# Swaps in a nanobody against a RelE/ParE family toxin

The target is a type II toxin-antitoxin system RelE/ParE family toxin from Ramlibacter.

Target sequence: MSRVRLDAAARAEFLHEVLYYETVQRGLGRKFRESIDTAVERLLRVPDSGRPEDLDCRRIRVEGFPFSLVYRVEARETVIYAVRNDARQPGYWLERAK

Starting nanobody, numbered sequentially along the chain: QVQLVESGGGSVQAGGSLRLSCAASGSLFDFIVVGWFRQAPGKEREGVAALRVLFGITYYANSVKGRFTVSLDNAKNTVYLQMNSLKPEDTALYYCAAVEDWVRGVLGPDSYDYWGQGTQVTVSA

Co-folded model of the target and the binder:
């Protein structure tokens, strides 16, 4: 497995949060992006390490921020279905993964 | 659909310089990595340089390190490849490529989804 892709909705969440954190404090969007990159590199190395979720998805924490990546290992790639704020309702992303 | 268009190719004598440009029809910030590749006749396409868009981190093949520089101009939505101290071995068709995903091997052509049509660089002895 050599690729991690953001689902379209997850990409929108990711870009929104990078921009949001940059408005909170200059450079914070960059730090958020760095924490996402670190989490994704972990997925590339150890895709099965995440906590199980519905629809054969898994969840891994984003260090330093109240976010998790919800993902599923698929035939040719790993797909991230949510860049989930931990305060959001469980399962709001399920339609993306069906 | 994103389109990538290269320009700036041409003929130059060994020791000379050229600057290639890659323009995107959409925002370059939609990409995680933009890369430059080249293919000489009878050879496989090889990675030359790559740039992680948001952080500006650059990667170079050993054969061009110290001679080539990849950069991004946000205002013009354009990525450049500055090629200095050109050698006849640099003669090739040069391609701009991009990907929206995290990939291993940013200099590997299989990692990229979007490709330009290429611009020819010819370096004479």
């Amino acid at each position: 497995m050599s690729r991690v892709r953001l689902d379209a909705a997850a990409r929108a969440e990711f870009l929104h949060e990078v921009l949001y954190y940059e408005t909170v404090q200059r450079g914070l969007g960059r730090k958020f992006r760095e924490s996402i990159d670190t989490a994704v590199e972990r997925l590339l190395r150890v895709p099965d390490s995440g906590r199980p979720e519905d629809l054969d998805c898994r969840r891994i924490r984003v260090e330093g921020f109240p976010f998790s990546l919800v993902y599923r290992v698929e035939a040719r790639e790993t797909v991230i279905y949510a860049v989930r704020n931990d305060a959001r309702q469980p399962g709001y992303w399920l339609e993306r993964a069906k | 659909q994103v389109q990538l268009v290269e320009s700036g190719g041409g003929s130059v004598q060994a020791g000379g310089s050229l600057r290639l440009s890659c323009a995107a029809s959409g925002s370059l910030f939609d990409f995680i990595v933009v890369g430059w590749f080249r293919q000489a006749p009878g050879k496989e396409r090889e990675g030359v340089a790559a740039l992680r868009v948001l952080f500006g981190i650059t990667y170079y093949a050993n054969s061009v390190k110290g001679r080539f520089t990849v950069s991004l101009d946000n205002a013009k939505n354009t990525v450049y490849l500055q090629m200095n101290s050109l050698k006849p071995e640099d003669t090739a068709l040069y391609y701009c490529a991009a990907v929206e995903d995290w990939v291993r091997g940013v200099l590997g052509p299989d990692s990229y989804d979007y490709w330009g049509q290429g611009t020819q660089v010819t370096v004479s002895a």

All structures and binding effects described here are computed predictions, not measurements.

## E100R and R104L

These two CDR3 swaps are predicted to be tolerated, with no clear change, so the starting design remains the reference. Position 100 keeps its backbone hydrogen bond to target R11 and now also rests against that residue. L104 still touches target L44, but trades the arginine's hydrogen bond there for a backbone pairing with target S2. The exchanges may roughly cancel.

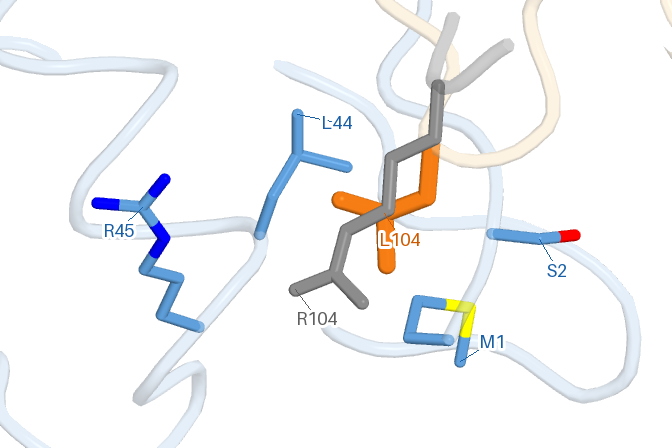
R104L near target S2 and L44, with the old side chain gray, the new one orange and target residues blue. These views use one predicted model apiece and draw its polar contacts as dashes; only those that persist from model to model count as bonds in the text.

## D30Y and D101T

The calculation disfavors this candidate, and the reference stays. Binder D30, in CDR1, only grazes target R11, whereas D101, in CDR3, lies along the target's R3–R5 strand and forms a salt bridge with R3. The candidate cannot be placed reliably, but threonine's lack of charge is a plausible cause.

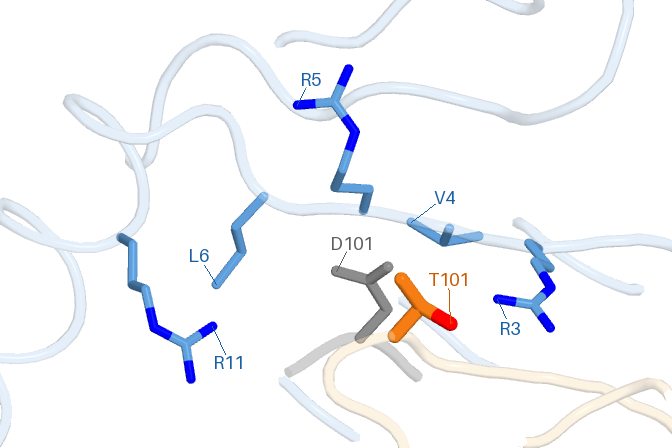
D101T beside target R3, R5 and R11.

## F29N and D110E

This pair brings a predicted gain and becomes the reference. In CDR1, F29 has no steady contact, and N29 just reaches target R33. In CDR3, either acid at 110 merely brushes target R3. Such faint contacts do not explain the gain.

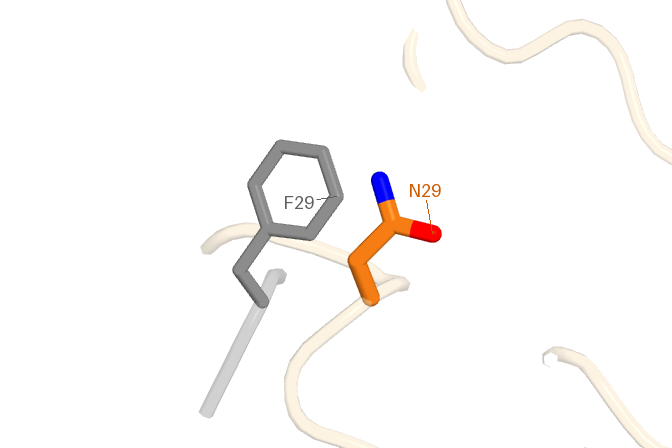
F29N, with no target residue close enough to be drawn.

## R104F and S111R

A large predicted loss rules this candidate out. In the reference, R104 hydrogen-bonds to the backbone of target S2 and L44, while S111, also in CDR3, makes a backbone hydrogen bond to target R3. No dependable complex emerges. Phenylalanine gives up a polar side chain, and arginine at 111 could crowd or repel R3.

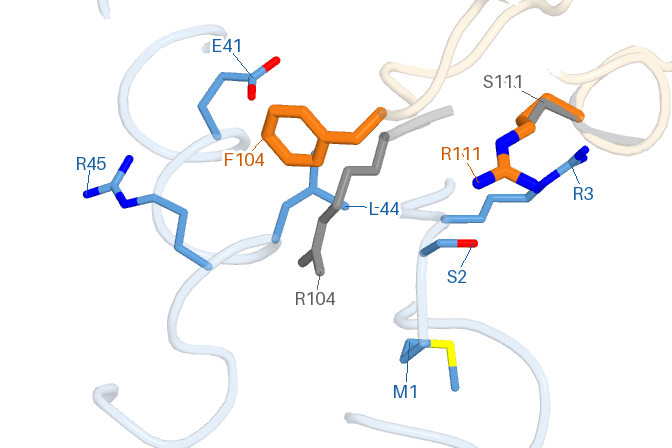
R104F and S111R laid onto the earlier design's pose, near target S2, R3 and L44.

## L54D and E100Y

Together these swaps are expected to hurt badly and are dropped. L54, in CDR2, leans on target helix residues R33, E34 and D37, with a backbone hydrogen bond to target R30. The new arrangement is uncertain, but aspartate would shrink that nonpolar contact and bring negative charge near acidic residues. Tyrosine might also disturb the bond from position 100 to target R11.

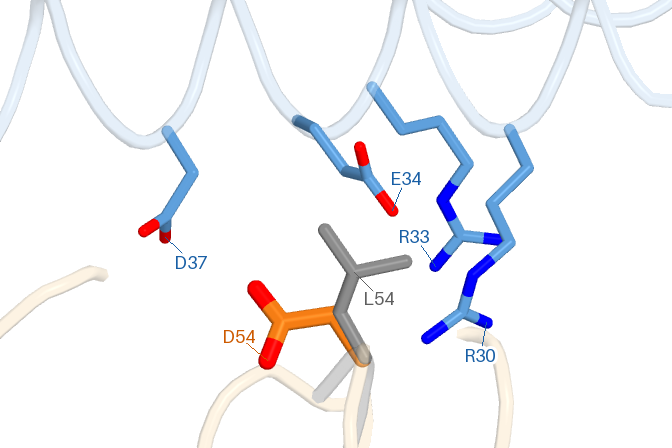
L54D laid onto the earlier design's pose, facing target R30, R33, E34 and D37.

## W102Y and E110P

This candidate is expected to be a much weaker binder, so the reference holds. W102, in CDR3, pairs its backbone with target V4, nestles against L6, I36 and V40, and hydrogen-bonds to D37. Tyrosine probably cannot reproduce both the indole's breadth and its bonding geometry, and proline could distort the loop. With no trustworthy placement, both remain suspects.

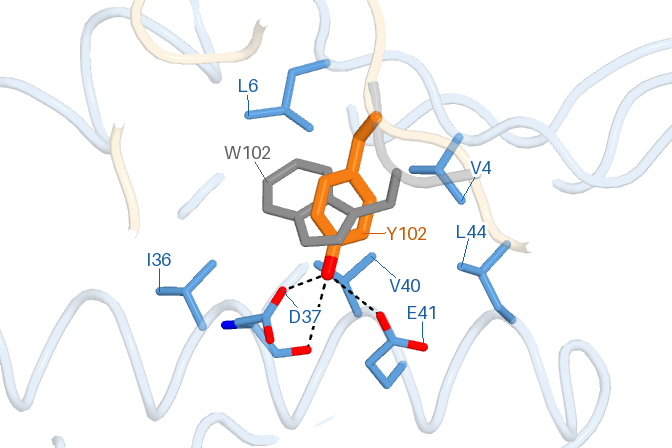
W102Y among target V4, L6, I36, D37 and V40.

## E110R and D113E

The calculation strongly disfavors these swaps, and neither is kept. Binder E110 sits at the fringe of target R3, and D113, also in CDR3, forms a salt bridge with it. The candidate's position is unresolved, but R110 would put like charge near R3, and the longer E113 may misalign the bridge.

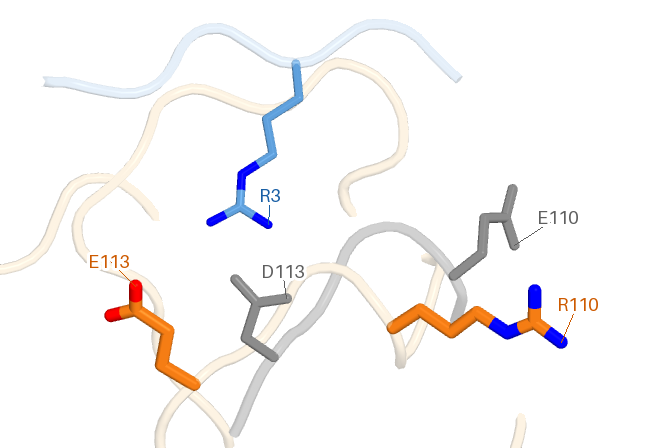
D113E and E110R around target R3.

## L54F and D101E

This combination is predicted to be very damaging and is set aside. L54 fits against the target helix, and D101 bridges to target R3. Both replacements keep the general chemistry but are larger, so poor fit may be why no reliable complex is found.

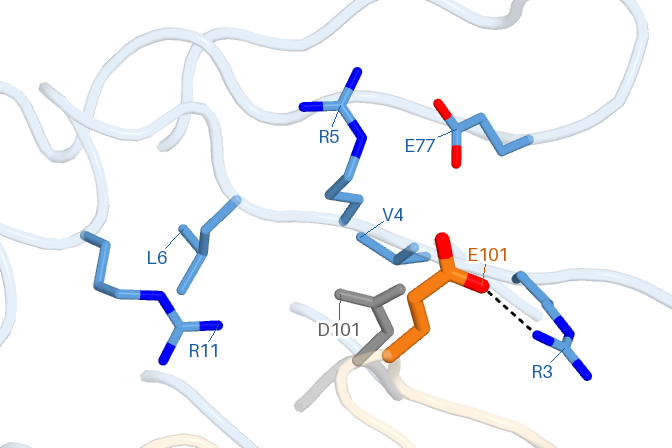
D101E near target R3, R5, R11 and E77.

## R104D

This lone swap gives a large predicted gain and becomes the reference. R104 reaches to target L44 while pairing its backbone with target S2. D104 gives up L44, keeps the pairing, adds hydrogen bonds to the backbone and side chain of S2, and touches target M1.

A short hydrogen-bond acceptor seems well suited to this end of the target strand. Its negative charge may also complement a neighborhood that includes target R3 and R45.

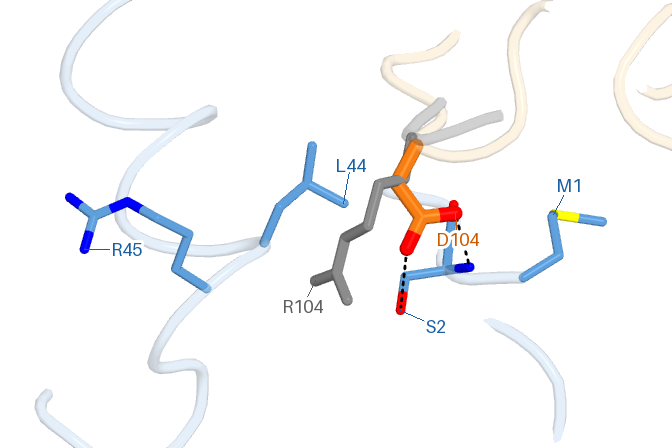
R104D beside target M1, S2, L44 and R45.

## V99Q and W102E

A steep predicted loss leaves the reference unchanged. V99, in CDR3, has only marginal contact with target R3, whereas W102 covers target L6 and V40 and bonds to D37. The candidate has no credible placement, plausibly because glutamate puts a charge against nonpolar residues and next to another acid.

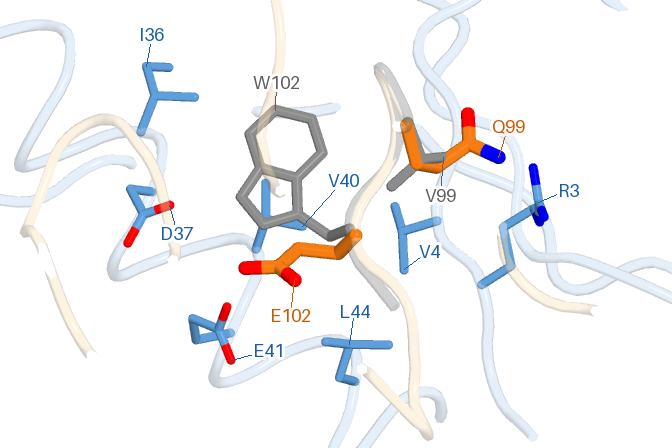
W102E and V99Q laid onto the earlier design's pose, near target R3, V4, D37 and V40.

## D101E and Y112F

The candidate is strongly disfavored by the calculation and is not retained. In this reference, D101 forms salt bridges with target R3 and R11, while Y112, in CDR3, only skims R3. The new contacts cannot be assigned. D101E has now accompanied a large predicted loss with two different partners, suggesting that length matters here as well as charge.

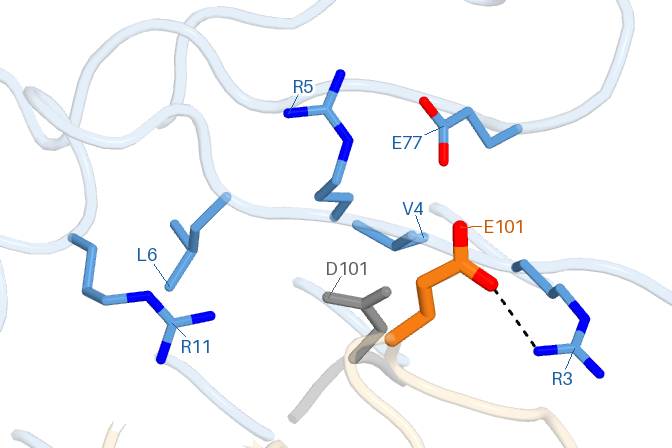
D101E among target R3, R5, R11 and E77.

## V103N and S111V

These CDR3 swaps are expected to hurt severely, so the reference stands. V103 rests on target R3, and S111 holds the same residue through a backbone hydrogen bond. The modelled complex is unreliable, but asparagine would weaken the nonpolar contact, and a branched valine at 111 could shift the backbone.

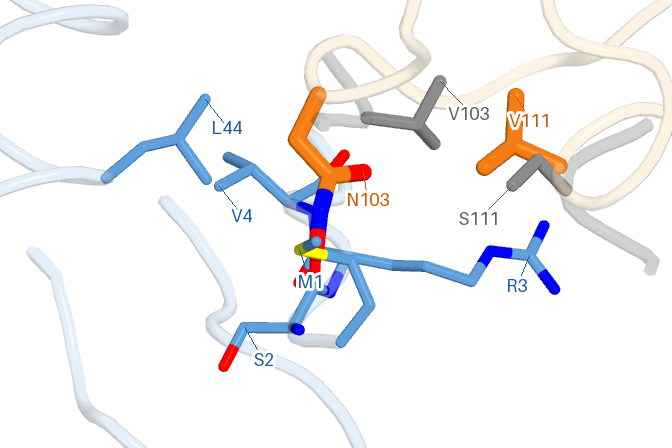
V103N and S111V near target S2, R3 and V4.

## W102M and S111Y

A much weaker binder is expected, and the candidate is discarded. Methionine is nonpolar, but lacks the flat ring that W102 sets against target L6 and V40 and the NH it offers D37. Tyrosine adds bulk where S111 meets target R3. Either could explain why the candidate finds no convincing position.

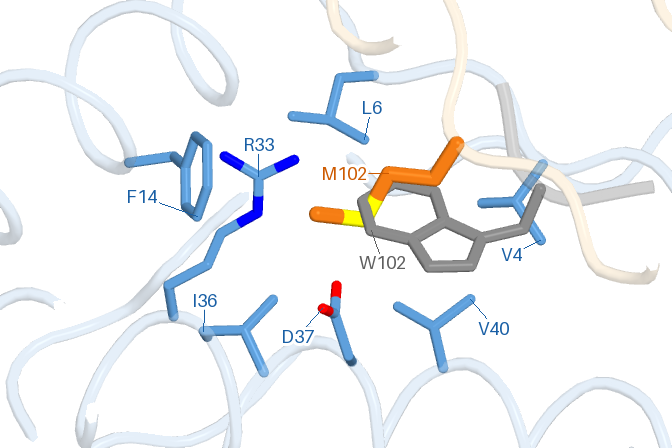
W102M near target L6, F14, I36, D37 and V40.

## W102V and E110Q

The predicted loss is large, and the reference is kept. E110 now touches target M1, and glutamine retains its shape without its charge. Valine is the more drastic change, too small to span W102's site and unable to offer D37 a side-chain hydrogen bond. That makes it the likelier cause, though the candidate's contacts are undetermined.

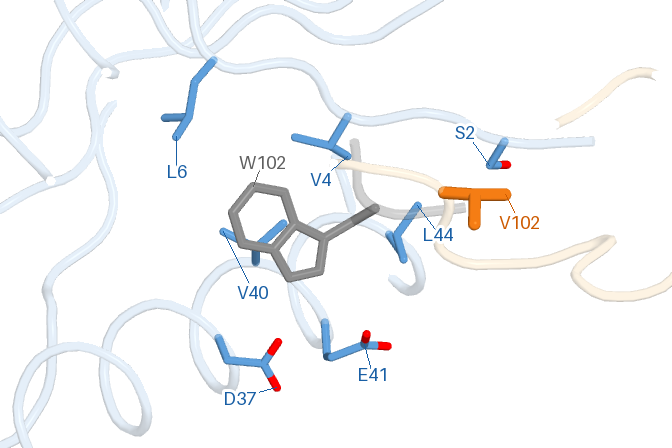
W102V laid onto the earlier design's pose, near target V4, L6, D37 and V40.

## R52K and F55K

These CDR2 swaps are predicted to be advantageous and form the new reference. K52 preserves the arginine's salt bridge with target E41. F55 lies against target E34 and D37, whereas K55 makes a salt bridge with D37 and a hydrogen bond to T38. A positive charge plausibly suits this acidic helix face better than an aromatic ring, although neither swap is tested alone.

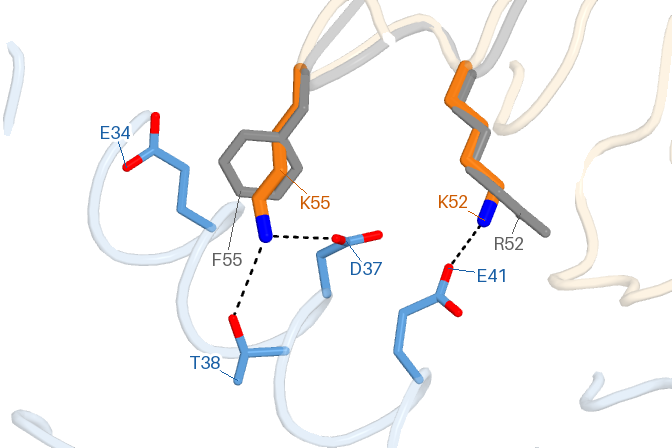
F55K and R52K facing target E34, D37, T38 and E41.

## L54E

Alone, this swap produces a predicted loss and is not adopted. E54 still touches target R33, E34 and D37 and gains a salt bridge with R33. However, it loses leucine's contact and backbone hydrogen bond with target R30, and sits close to the like-charged E34. Those costs appear to outweigh the new bridge.

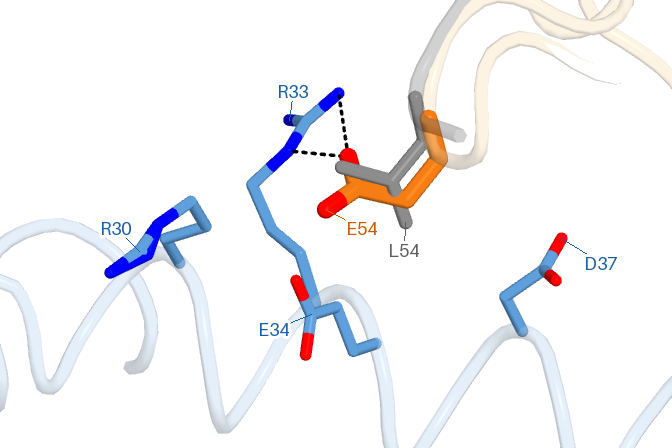
L54E beside target R30, R33, E34 and D37.

## The resulting design

The best design carries F29N, R52K, F55K, R104D and D110E. It is expected to be a much stronger binder than the start, and its interface is modelled with confidence.

Final sequence: QVQLVESGGGSVQAGGSLRLSCAASGSLNDFIVVGWFRQAPGKEREGVAALKVLKGITYYANSVKGRFTVSLDNAKNTVYLQMNSLKPEDTALYYCAAVEDWVDGVLGPESYDYWGQGTQVTVSA

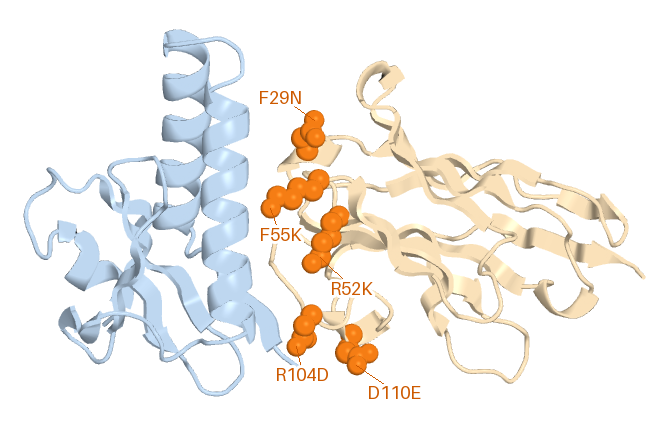
The final complex, with the target pale blue, the binder pale orange and side chains that differ from the start as orange spheres.

## What this target wants from a binder

Along the target's first strand, the predictions favor short acids and backbone hydrogen bonds from CDR3. Binder D104 grips target S2 and is the only gain traced to a single swap. D101 and D113 form salt bridges with target R3, supported by V103 and a small serine at 111. Between strand and helix, the calculation favors tryptophan at 102, combining broad nonpolar contact with a hydrogen bond to target D37.

On the helix, the predictions favor lysines at binder 52 and 55, facing target E41 and D37, with leucine at 54 between them. Binder N29 adds a backbone hydrogen bond to target R33.

The calculation disfavors glutamate at 54, and also the candidates that put aspartate or phenylalanine there, replace W102, lengthen the acids at 101 or 113, or enlarge S111. Apart from L54E, these warnings come from paired swaps, so each individual effect remains an inference.